# Mutating a minibinder against a stress-response A/B barrel protein

The surface covered by the binder was a largely helical stretch of the target, a stress-response A/B barrel domain-containing protein from Actinomycetes. Alanines and prolines lay among charged side chains, beside a hydrophobic recess formed by helix and strand residues.

Target sequence: MFRHVVMFTWTEAATEDQKTEVATRLRELPAVIGELRDYVVGADAGINEGNYDFAVVADFDSPEDYLVYRDHPTHRAVIAEFIAPIVASRAAVQYAF

Starting sequence of the 88-residue minibinder: QEERFRAVVYIVERDGERYPALVVYSGDEVVRAVAIYPPNLEIKIEDGRVIIIDEDGREYVARESREPLELTREEAEELVKKILRLTI

Here is the predicted structure of the unmutated complex.
């Protein structure tokens, strides 16, 4: 199995509706990207200071299946339409398990 | 006065998939146009319409997906970088 983990922070200008829409649009991707074996996204719970604002955990059978997801046009559309305008910073790690 | 740009994401739907493009305007002038994925598709702007041309030469009229963003030059340059390179 291959796991892709990404976190990001929102810009100060991001609205709650924009943030919620990101989660909604990302959750639609498993229906069109069959390589996603497990796909969990969510906002930080707000318990600890200093956390990132949002996380994506995506599981694949292989790194090659991750590349299909990375380059999938519907995924790129979600990024362009909803995420890129409001993201401030990003961190990621990927690993086999 | 700070220069302002209008950034617009366009979408073509084909075979159940969404293909995005970004066009950045200064006033009425197109200052940047990129197909986001695949990045090598040709974009033509005619009479205020954005047309995406696929590898077979077929033309698709793209539609605006979201409200245009009003951005500074720096913000527009950063948006272009994010749209082309950001991975989620």
């Amino acid at each position: 199995m291959f796991r892709h983990v990404v976190m990001f922070t929102w810009t100060e200008a991001a609205t709650e509706d924009q943030k919620t829409e990101v989660a909604t649009r990302l959750r639609e991707l498993p229906a069109v990207i069959g390589e996603l074996r497990d796909y969990v996204v969510g906002a930080d719970a707000g318990i600890n200071e200093g956390n990132y604002d949002f996380a994506v955990v995506a599981d694949f059978d292989s790194p090659e299946d991750y590349l299909v997801y990375r380059d999938h046009p519907t995924h790129r559309a979600v990024i362009a339409e909803f995420i890129a305008p409001i993201v401030a910073s990003r961190a990621a790690v990927q690993y086999a398990f | 006065q700070e220069e302002r740009f209008r950034a617009v994401v366009y979408i073509v739907e084909r075979d159940g998939e969404r293909y995005p493009a970004l066009v950045v305007y200064s006033g009425d002038e197109v200052v940047r146009a990129v197909a986001i994925y695949p990045p090598n598709l040709e974009i033509k702007i005619e009479d205020g319409r954005v047309i995406i041309i696929d590898e077979d030469g077929r033309e698709y009229v793209a539609r605006e997906s979201r409200e245009p963003l009003e951005l500074t030059r720096e913000e527009a340059e950063e948006l272009v970088k994010k749209i082309l390179r950001l991975t989620i």

The binder's first two strands lay against the target from Pro73 to Glu81, its helix met target Ala84 and Pro85, and its C-terminal tail reached toward target Phe8. Each trial was compared with the best design up to that point, called the reference. All structures and outcomes here were computed, and none was tested by experiment.

## Trial 1

In this binder, Arg18→Lys + Leu86→Ile was predicted to reduce binding greatly. Arg18, on the second strand, had formed a salt bridge with target Glu81, whereas the shorter lysine only rested against target Ala77. In the tail, Ile86 exchanged target Ala84 for Val87, and binder Ile88 lost touch with target Leu26. Keeping the charge and hydrophobicity had not preserved the contacts, although neither mutation could be blamed alone. Both were discarded.

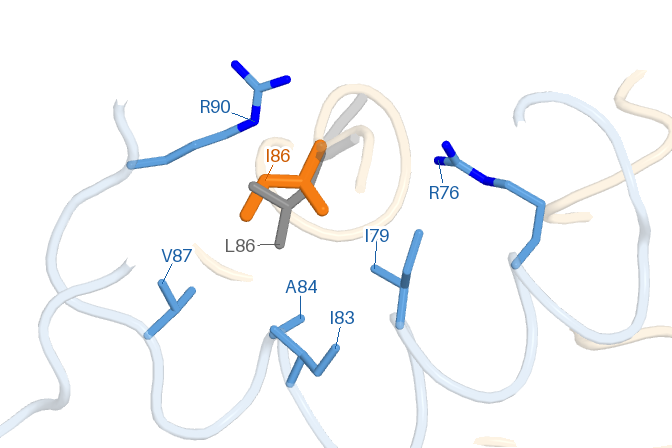
Leu86→Ile, with the old side chain gray, the new one orange, and target residues including Arg76, Ile79, Ala84 and Val87 blue. In every panel, a dashed line is a polar contact in that particular model; the text follows the consensus of the predictions, so the two can differ.

## Trial 2

Glu17→Leu, within the binding region, favored predicted binding to the target. Both side chains lay against target Pro73, but with leucine in place the backbone of neighboring binder Arg18 gained hydrogen bonds to target Thr74. A nonpolar side chain probably suited the proline ring better and let the second strand settle against the target. This variant became the reference.

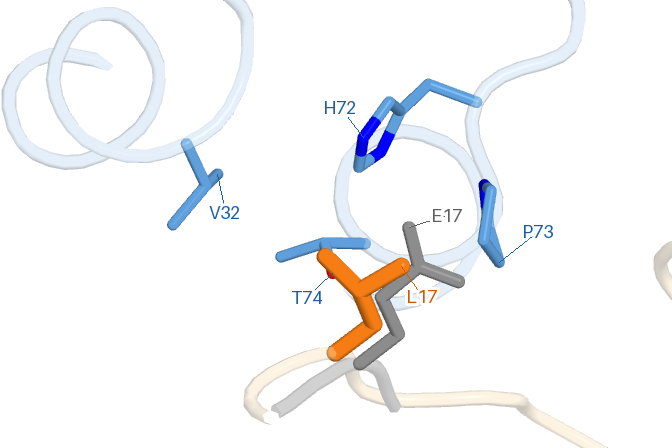
Glu17→Leu beside target Val32, His72, Pro73 and Thr74.

## Trial 3

Under the Glu29→Arg variant, the modelled interaction was essentially unaffected. Neither residue at this third-strand position made lasting contact with the target, which probably explained why a charge reversal mattered so little. Binder Leu17 slipped off target Pro73 without evident cost, and the reference was retained.

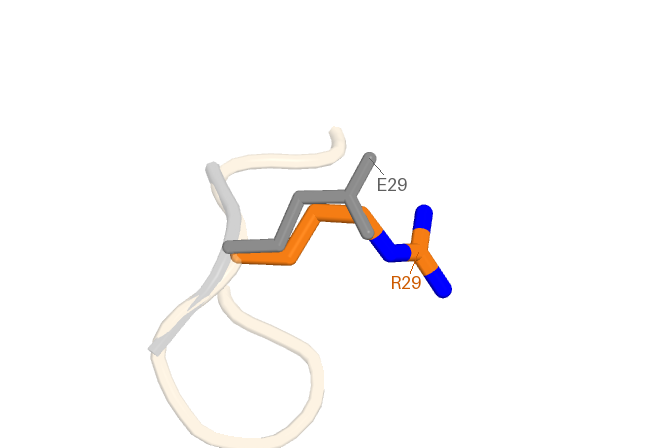
Glu29→Arg, with no target residue near enough to be drawn.

## Trial 4

Given Ser65→Phe, predicted binding dropped sharply. Ser65, in a binder loop, had touched target Glu81 and hydrogen-bonded to it. Phenylalanine offered no hydroxyl for that carboxylate and needed far more room. Either could have mattered, but the variant could not be placed reliably on the target, so its contacts remained unknown. Serine was kept.

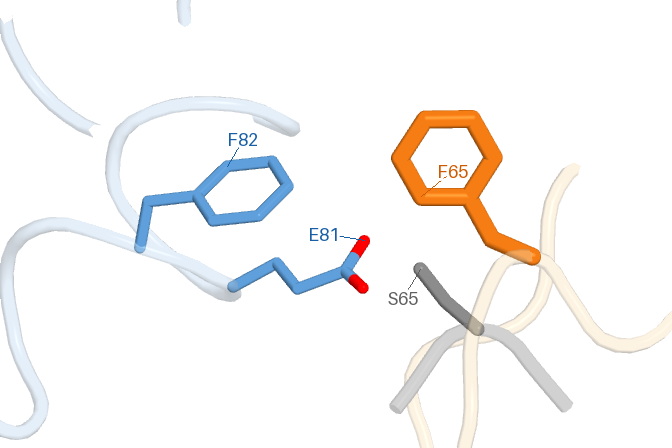
Ser65→Phe with target Glu81 and Phe82.

## Trial 5

The Arg18→Leu variant looked, in prediction, like a worse binder than the reference. Leucine lay against target Thr74 and Ala77, but gave up the salt bridge to target Glu81 and the hydrogen bond between its own backbone and that of Thr74. The added nonpolar contact apparently did not repay these polar losses, and arginine stayed.

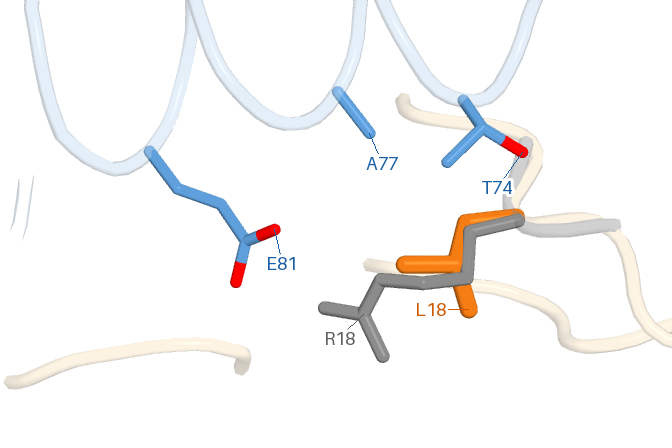
Arg18→Leu near target Thr74, Ala77 and Glu81.

## Trial 6

Phe5→Leu left the computed stability of the complex about the same. Position 5, on the binder's first strand, had no persistent target contact with either side chain. The aromatic ring thus seemed dispensable to the interface, but its removal brought no advantage and was not carried forward.

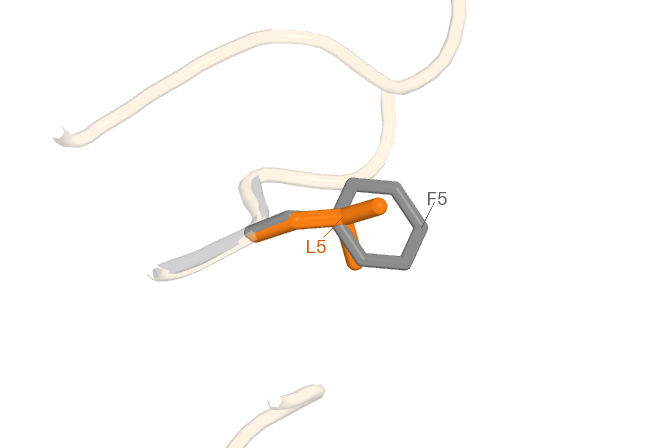
Phe5→Leu, with no target residue within drawing distance.

## Trial 7

In this binder, Ile83→Leu was predicted to weaken binding severely. This helix position kept its backbone hydrogen bond to target Arg76 and its contact with target Ala80, and now reached target Ala84. Binder Tyr37 and Lys82 even gained hydrogen bonds to the target backbone, at Asp71 and Ala84 respectively. The contacts did not explain the loss, a reminder that a busier interface need not be a better one. Isoleucine was retained.

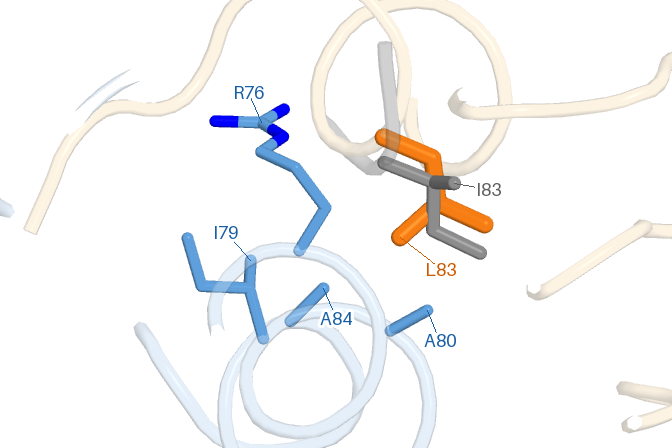
Binder Ile83→Leu among target Arg76, Ile79, Ala80 and Ala84.

## Trial 8

Leu69→Ile had a roughly neutral influence on predicted binding. From the binder's seventh strand, either isomer rested on target Pro85, suggesting that this nonpolar contact tolerated a change in branching. Binder Leu17 again lost its contact with target Pro73. The reference did not change.

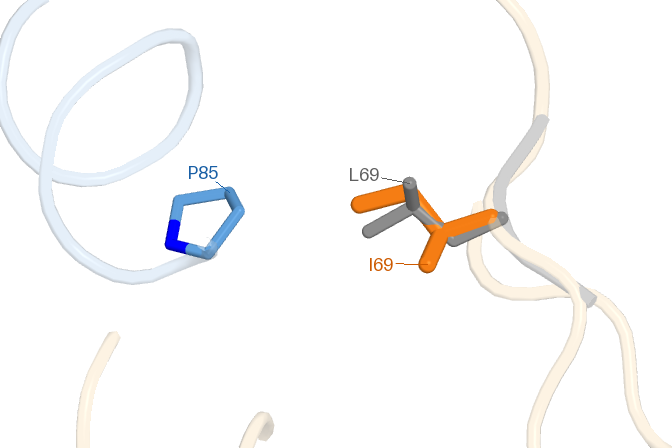
Leu69→Ile beside target Pro85.

## Trial 9

Under the Thr87→Trp + Ile88→Trp variant, the modelled interaction was disfavored. Trp87 kept a backbone hydrogen bond to target Arg90 but lost threonine's side-chain bond to it, along with the contact with target Arg70. Trp88 still reached target Phe8, Ile79 and Ile83 and added Val87 and Arg90, yet its backbone no longer bonded to target His4, Tyr69 and His75. Binder Leu86 also left target Ile79. Two bulky rings may have displaced the tail, and the pair was rejected.

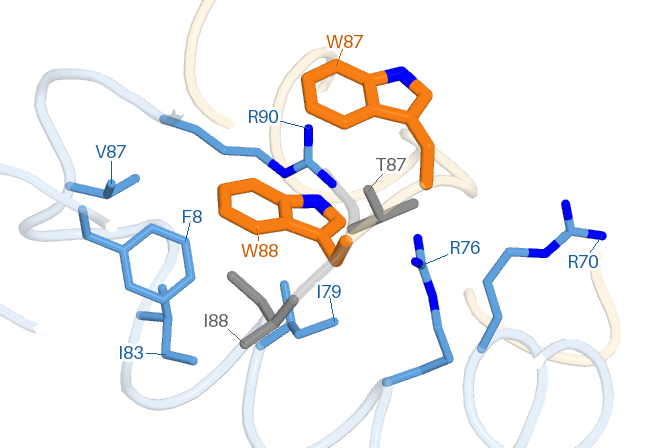
Thr87→Trp + Ile88→Trp with target residues including Phe8, Arg70, Ile79, Ile83 and Arg90.

## Trial 10

Given Ile11→Thr + Ser65→His, predicted binding fell steeply. His65 preserved the hydrogen bond to target Glu81, but Thr11, on the first strand, only grazed that glutamate, which isoleucine had lain against. Binder Val9 picked up a contact with it, while binder Arg18 lost its backbone bonds to target Thr74 and binder Pro20 left target Arg76. The second strand had apparently shifted, through either mutation or both. Neither was kept.

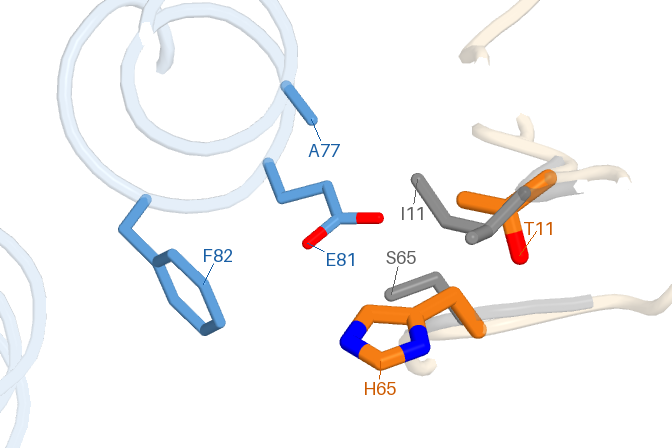
Ile11→Thr + Ser65→His near target Ala77, Glu81 and Phe82.

## Trial 11

The Tyr37→Ser variant was predicted to be a better binder than the reference. The loop tyrosine had leaned on target Asp71, Pro73 and Arg76. Serine kept the last two contacts and hydrogen-bonded to the backbone of Asp71. Binder Pro20 gained target Pro73 as binder Leu17 lost it, and binder Leu86 reached target Val87. A hydroxyl on a short side chain plausibly allowed a closer fit. The new reference carried Leu17 and Ser37.

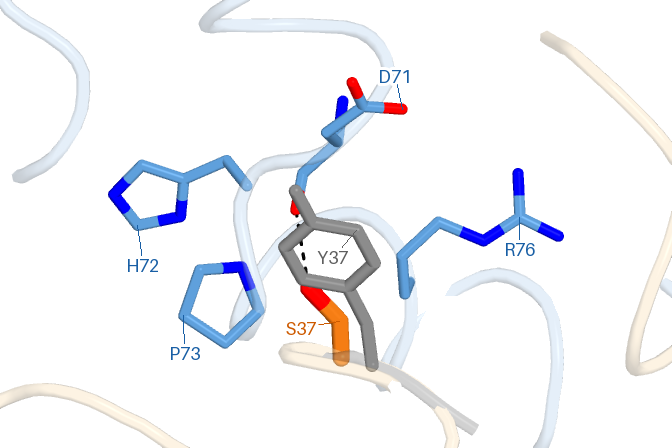
Tyr37→Ser beside target Asp71, His72, Pro73 and Arg76.

## Trial 12

Ala33→Pro destabilized the modelled complex. Neither residue engaged the target consistently, and a contact with target Val87 merely passed from binder Leu86 to Lys82, so the interface offered little explanation. Proline, lacking an amide hydrogen and restricting the backbone, may have distorted the binder's third strand. Alanine stayed.

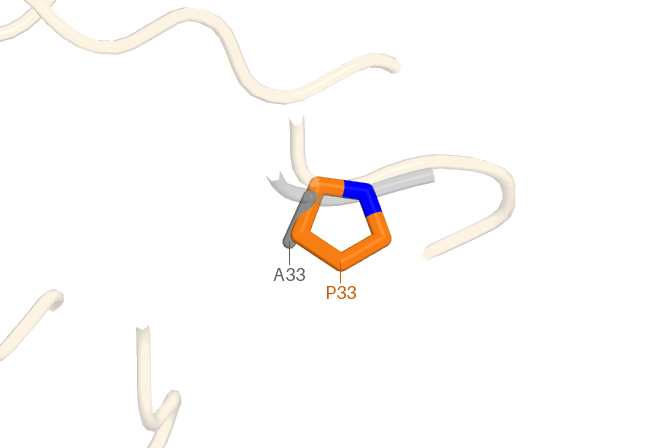
Ala33→Pro, with no target residue close enough to appear.

## Trial 13

In this binder, Pro20→Asp + Thr87→His greatly reduced predicted binding. Pro20, on the second strand, had nestled against target Pro73, Arg76 and Ala77, while Thr87 had touched target Arg70 and bonded to target Arg90. No dependable arrangement of the new complex emerged. Burying a charge in place of proline was a plausible cause, but the histidine's effect could not be separated from it. Both were discarded.

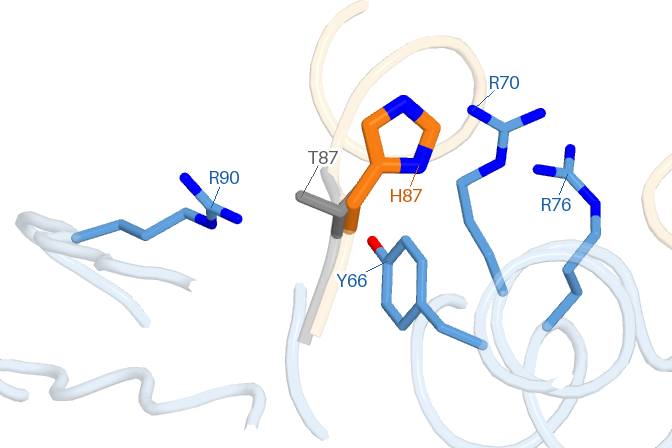
Thr87→His with target Tyr66, Arg70, Arg76 and Arg90.

## Trial 14

Val9→Ile + Leu17→Ile, within the binding region, favored computed binding. On the first strand, the longer Ile9 kept target Ala80 and extended to Glu81. Leu17 had by now only brushed target Val32, His72 and Thr74, whereas Ile17 sat against His72 and Pro73. Binder Arg18 gained contact with target Ala77, although binder Arg66 lost a hydrogen bond to the backbone of target Glu81.

Isoleucine's β-branched side chain suits strands, and either mutation could have improved the fit. Both joined Ser37 in the new reference.

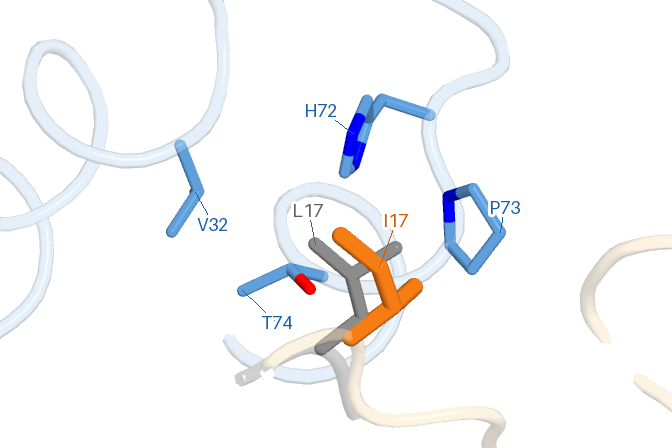
Leu17→Ile near target Val32, His72, Pro73 and Thr74.

## Trial 15

Under the Ile36→Trp variant, the predicted interaction was strongly disfavored. This loop position kept target Arg76 and added Asp71, and binder Pro20 gained target Ala80. However, binder Ile17 lost target His72, and the backbone of binder Arg18 no longer bonded to target Thr74. The large indole may have wedged the second strand out of position. The reference stood.

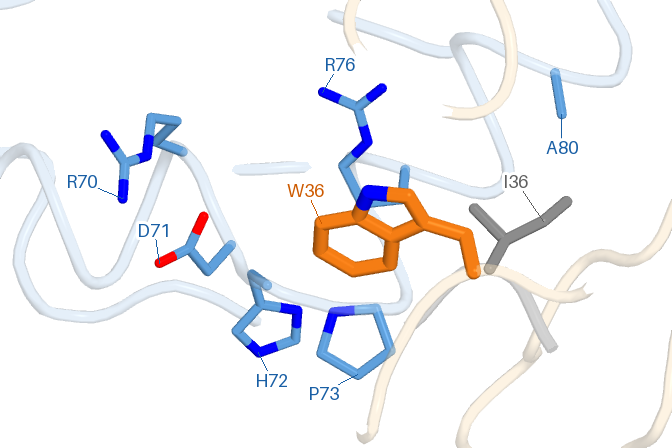
Ile36→Trp with target residues including Asp71, His72, Arg76 and Ala80.

## Trial 16

Given Pro20→Tyr + Lys82→Arg, computed binding dropped far below that of the reference. In the binder's helix, Lys82 had touched target Ala84 and bonded to the backbone of target Val87; arginine touched and bonded to both. Tyr20, however, kept target Pro73 and Ala77 but lost Arg76. Binder Ile11 also parted from target Glu81, and binder Ile17 from target His72 and Pro73. These losses suggested crowding by tyrosine, though neither mutation was tested alone. Neither was adopted.

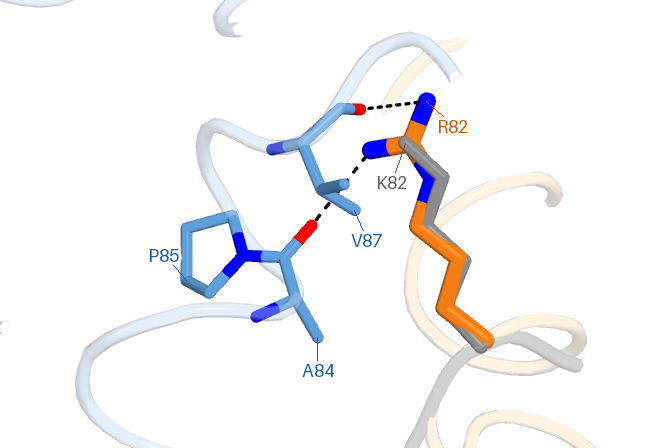
Lys82→Arg beside target Ala84, Pro85 and Val87.

## Trial 17

As modelled, the Leu86→Val variant looked like a weaker binder than the reference. Leucine had lain against target Ile79 and Arg90, with its backbone bonded to target Arg76; valine touched only target Arg70. Binder Thr87 lost its own contact with that arginine, and binder Ile88 lost backbone bonds to target His4 and Tyr69. The shorter, β-branched residue seemed to unseat the tail, so leucine was kept.

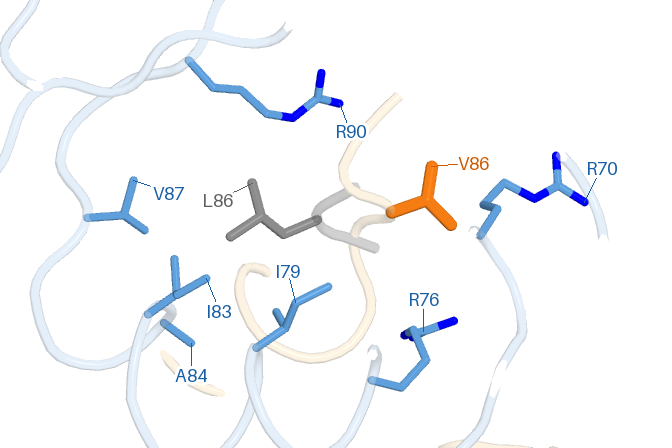
Leu86→Val among target residues including Arg70, Arg76, Ile79 and Arg90.

## Trial 18

Thr87→Glu left the predicted stability of the complex practically unchanged. Glutamate retained the contact with target Arg70 and the backbone hydrogen bond to target Arg90. It lost threonine's side-chain bond and formed no salt bridge with either arginine. The hydroxyl therefore appeared replaceable, while a nearby opposite charge brought no net gain. Threonine remained.

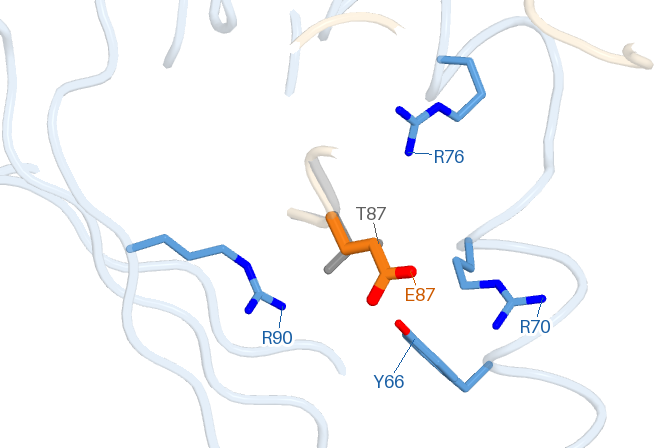
Thr87→Glu near target Tyr66, Arg70, Arg76 and Arg90.

## Trial 19

In this binder, Ile88→Met reduced predicted binding. The terminal methionine kept target Phe8, Ile79 and Ile83 and also touched target Val6, Leu26 and His75. Its backbone, however, lost the hydrogen bonds to target His4 and His75, keeping only the one to Tyr69. As with tryptophan, wider side-chain contact seemed to come at the expense of backbone anchoring. The mutation was rejected.

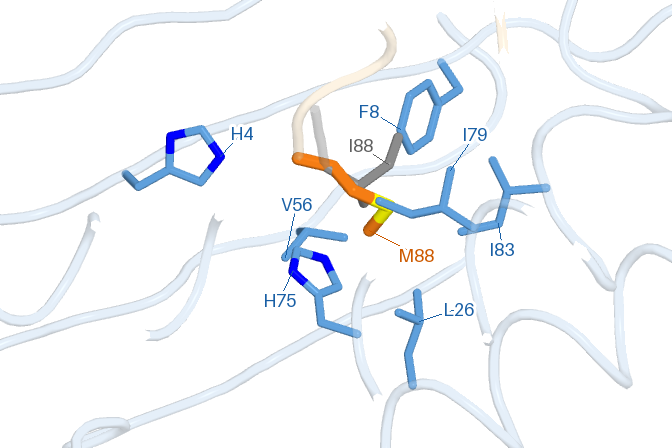
Ile88→Met with target residues including His4, Phe8, Leu26, His75 and Ile79.

## The final design and what the target favored

The best design was that of trial 14, predicted to bind far better than the start and modelled with a confident interface. Its net mutations were Val9→Ile + Glu17→Ile + Tyr37→Ser.

Final sequence: QEERFRAVIYIVERDGIRYPALVVYSGDEVVRAVAISPPNLEIKIEDGRVIIIDEDGREYVARESREPLELTREEAEELVKKILRLTI

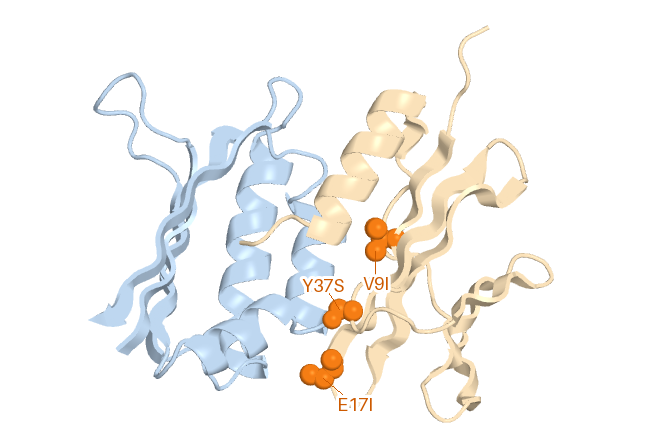
The final complex, with the target pale blue, the binder pale orange, and side chains that differ from the start as orange spheres.

The predictions favored compact nonpolar residues along the target's helical face: binder Ile9 and Ile11 near target Ala80 and Glu81, and binder Ile17 and Pro20 around target Pro73. They also favored well-placed polar groups, with binder Ser37 meeting the backbone of target Asp71, binder Arg18 and Ser65 holding target Glu81, and the Arg18 backbone bonding to target Thr74.

At the binder's C-terminal end, the models preferred isoleucine at 83, leucine at 86 against target Ile79, and isoleucine at 88, which occupied the hydrophobic recess while its backbone bonded to target His4, Tyr69 and His75. Binder positions 5, 29, 69 and 87 tolerated the single mutations tried.

The predictions argued against large aromatics at binder positions 36 and 65 and, less certainly because those mutations came in pairs, at 20 and 88. They also disfavored proline at 33 and removal of the arginine at 18. Above all, extra side-chain contact was a poor trade whenever the second strand or the tail gave up its backbone hydrogen bonds to the target.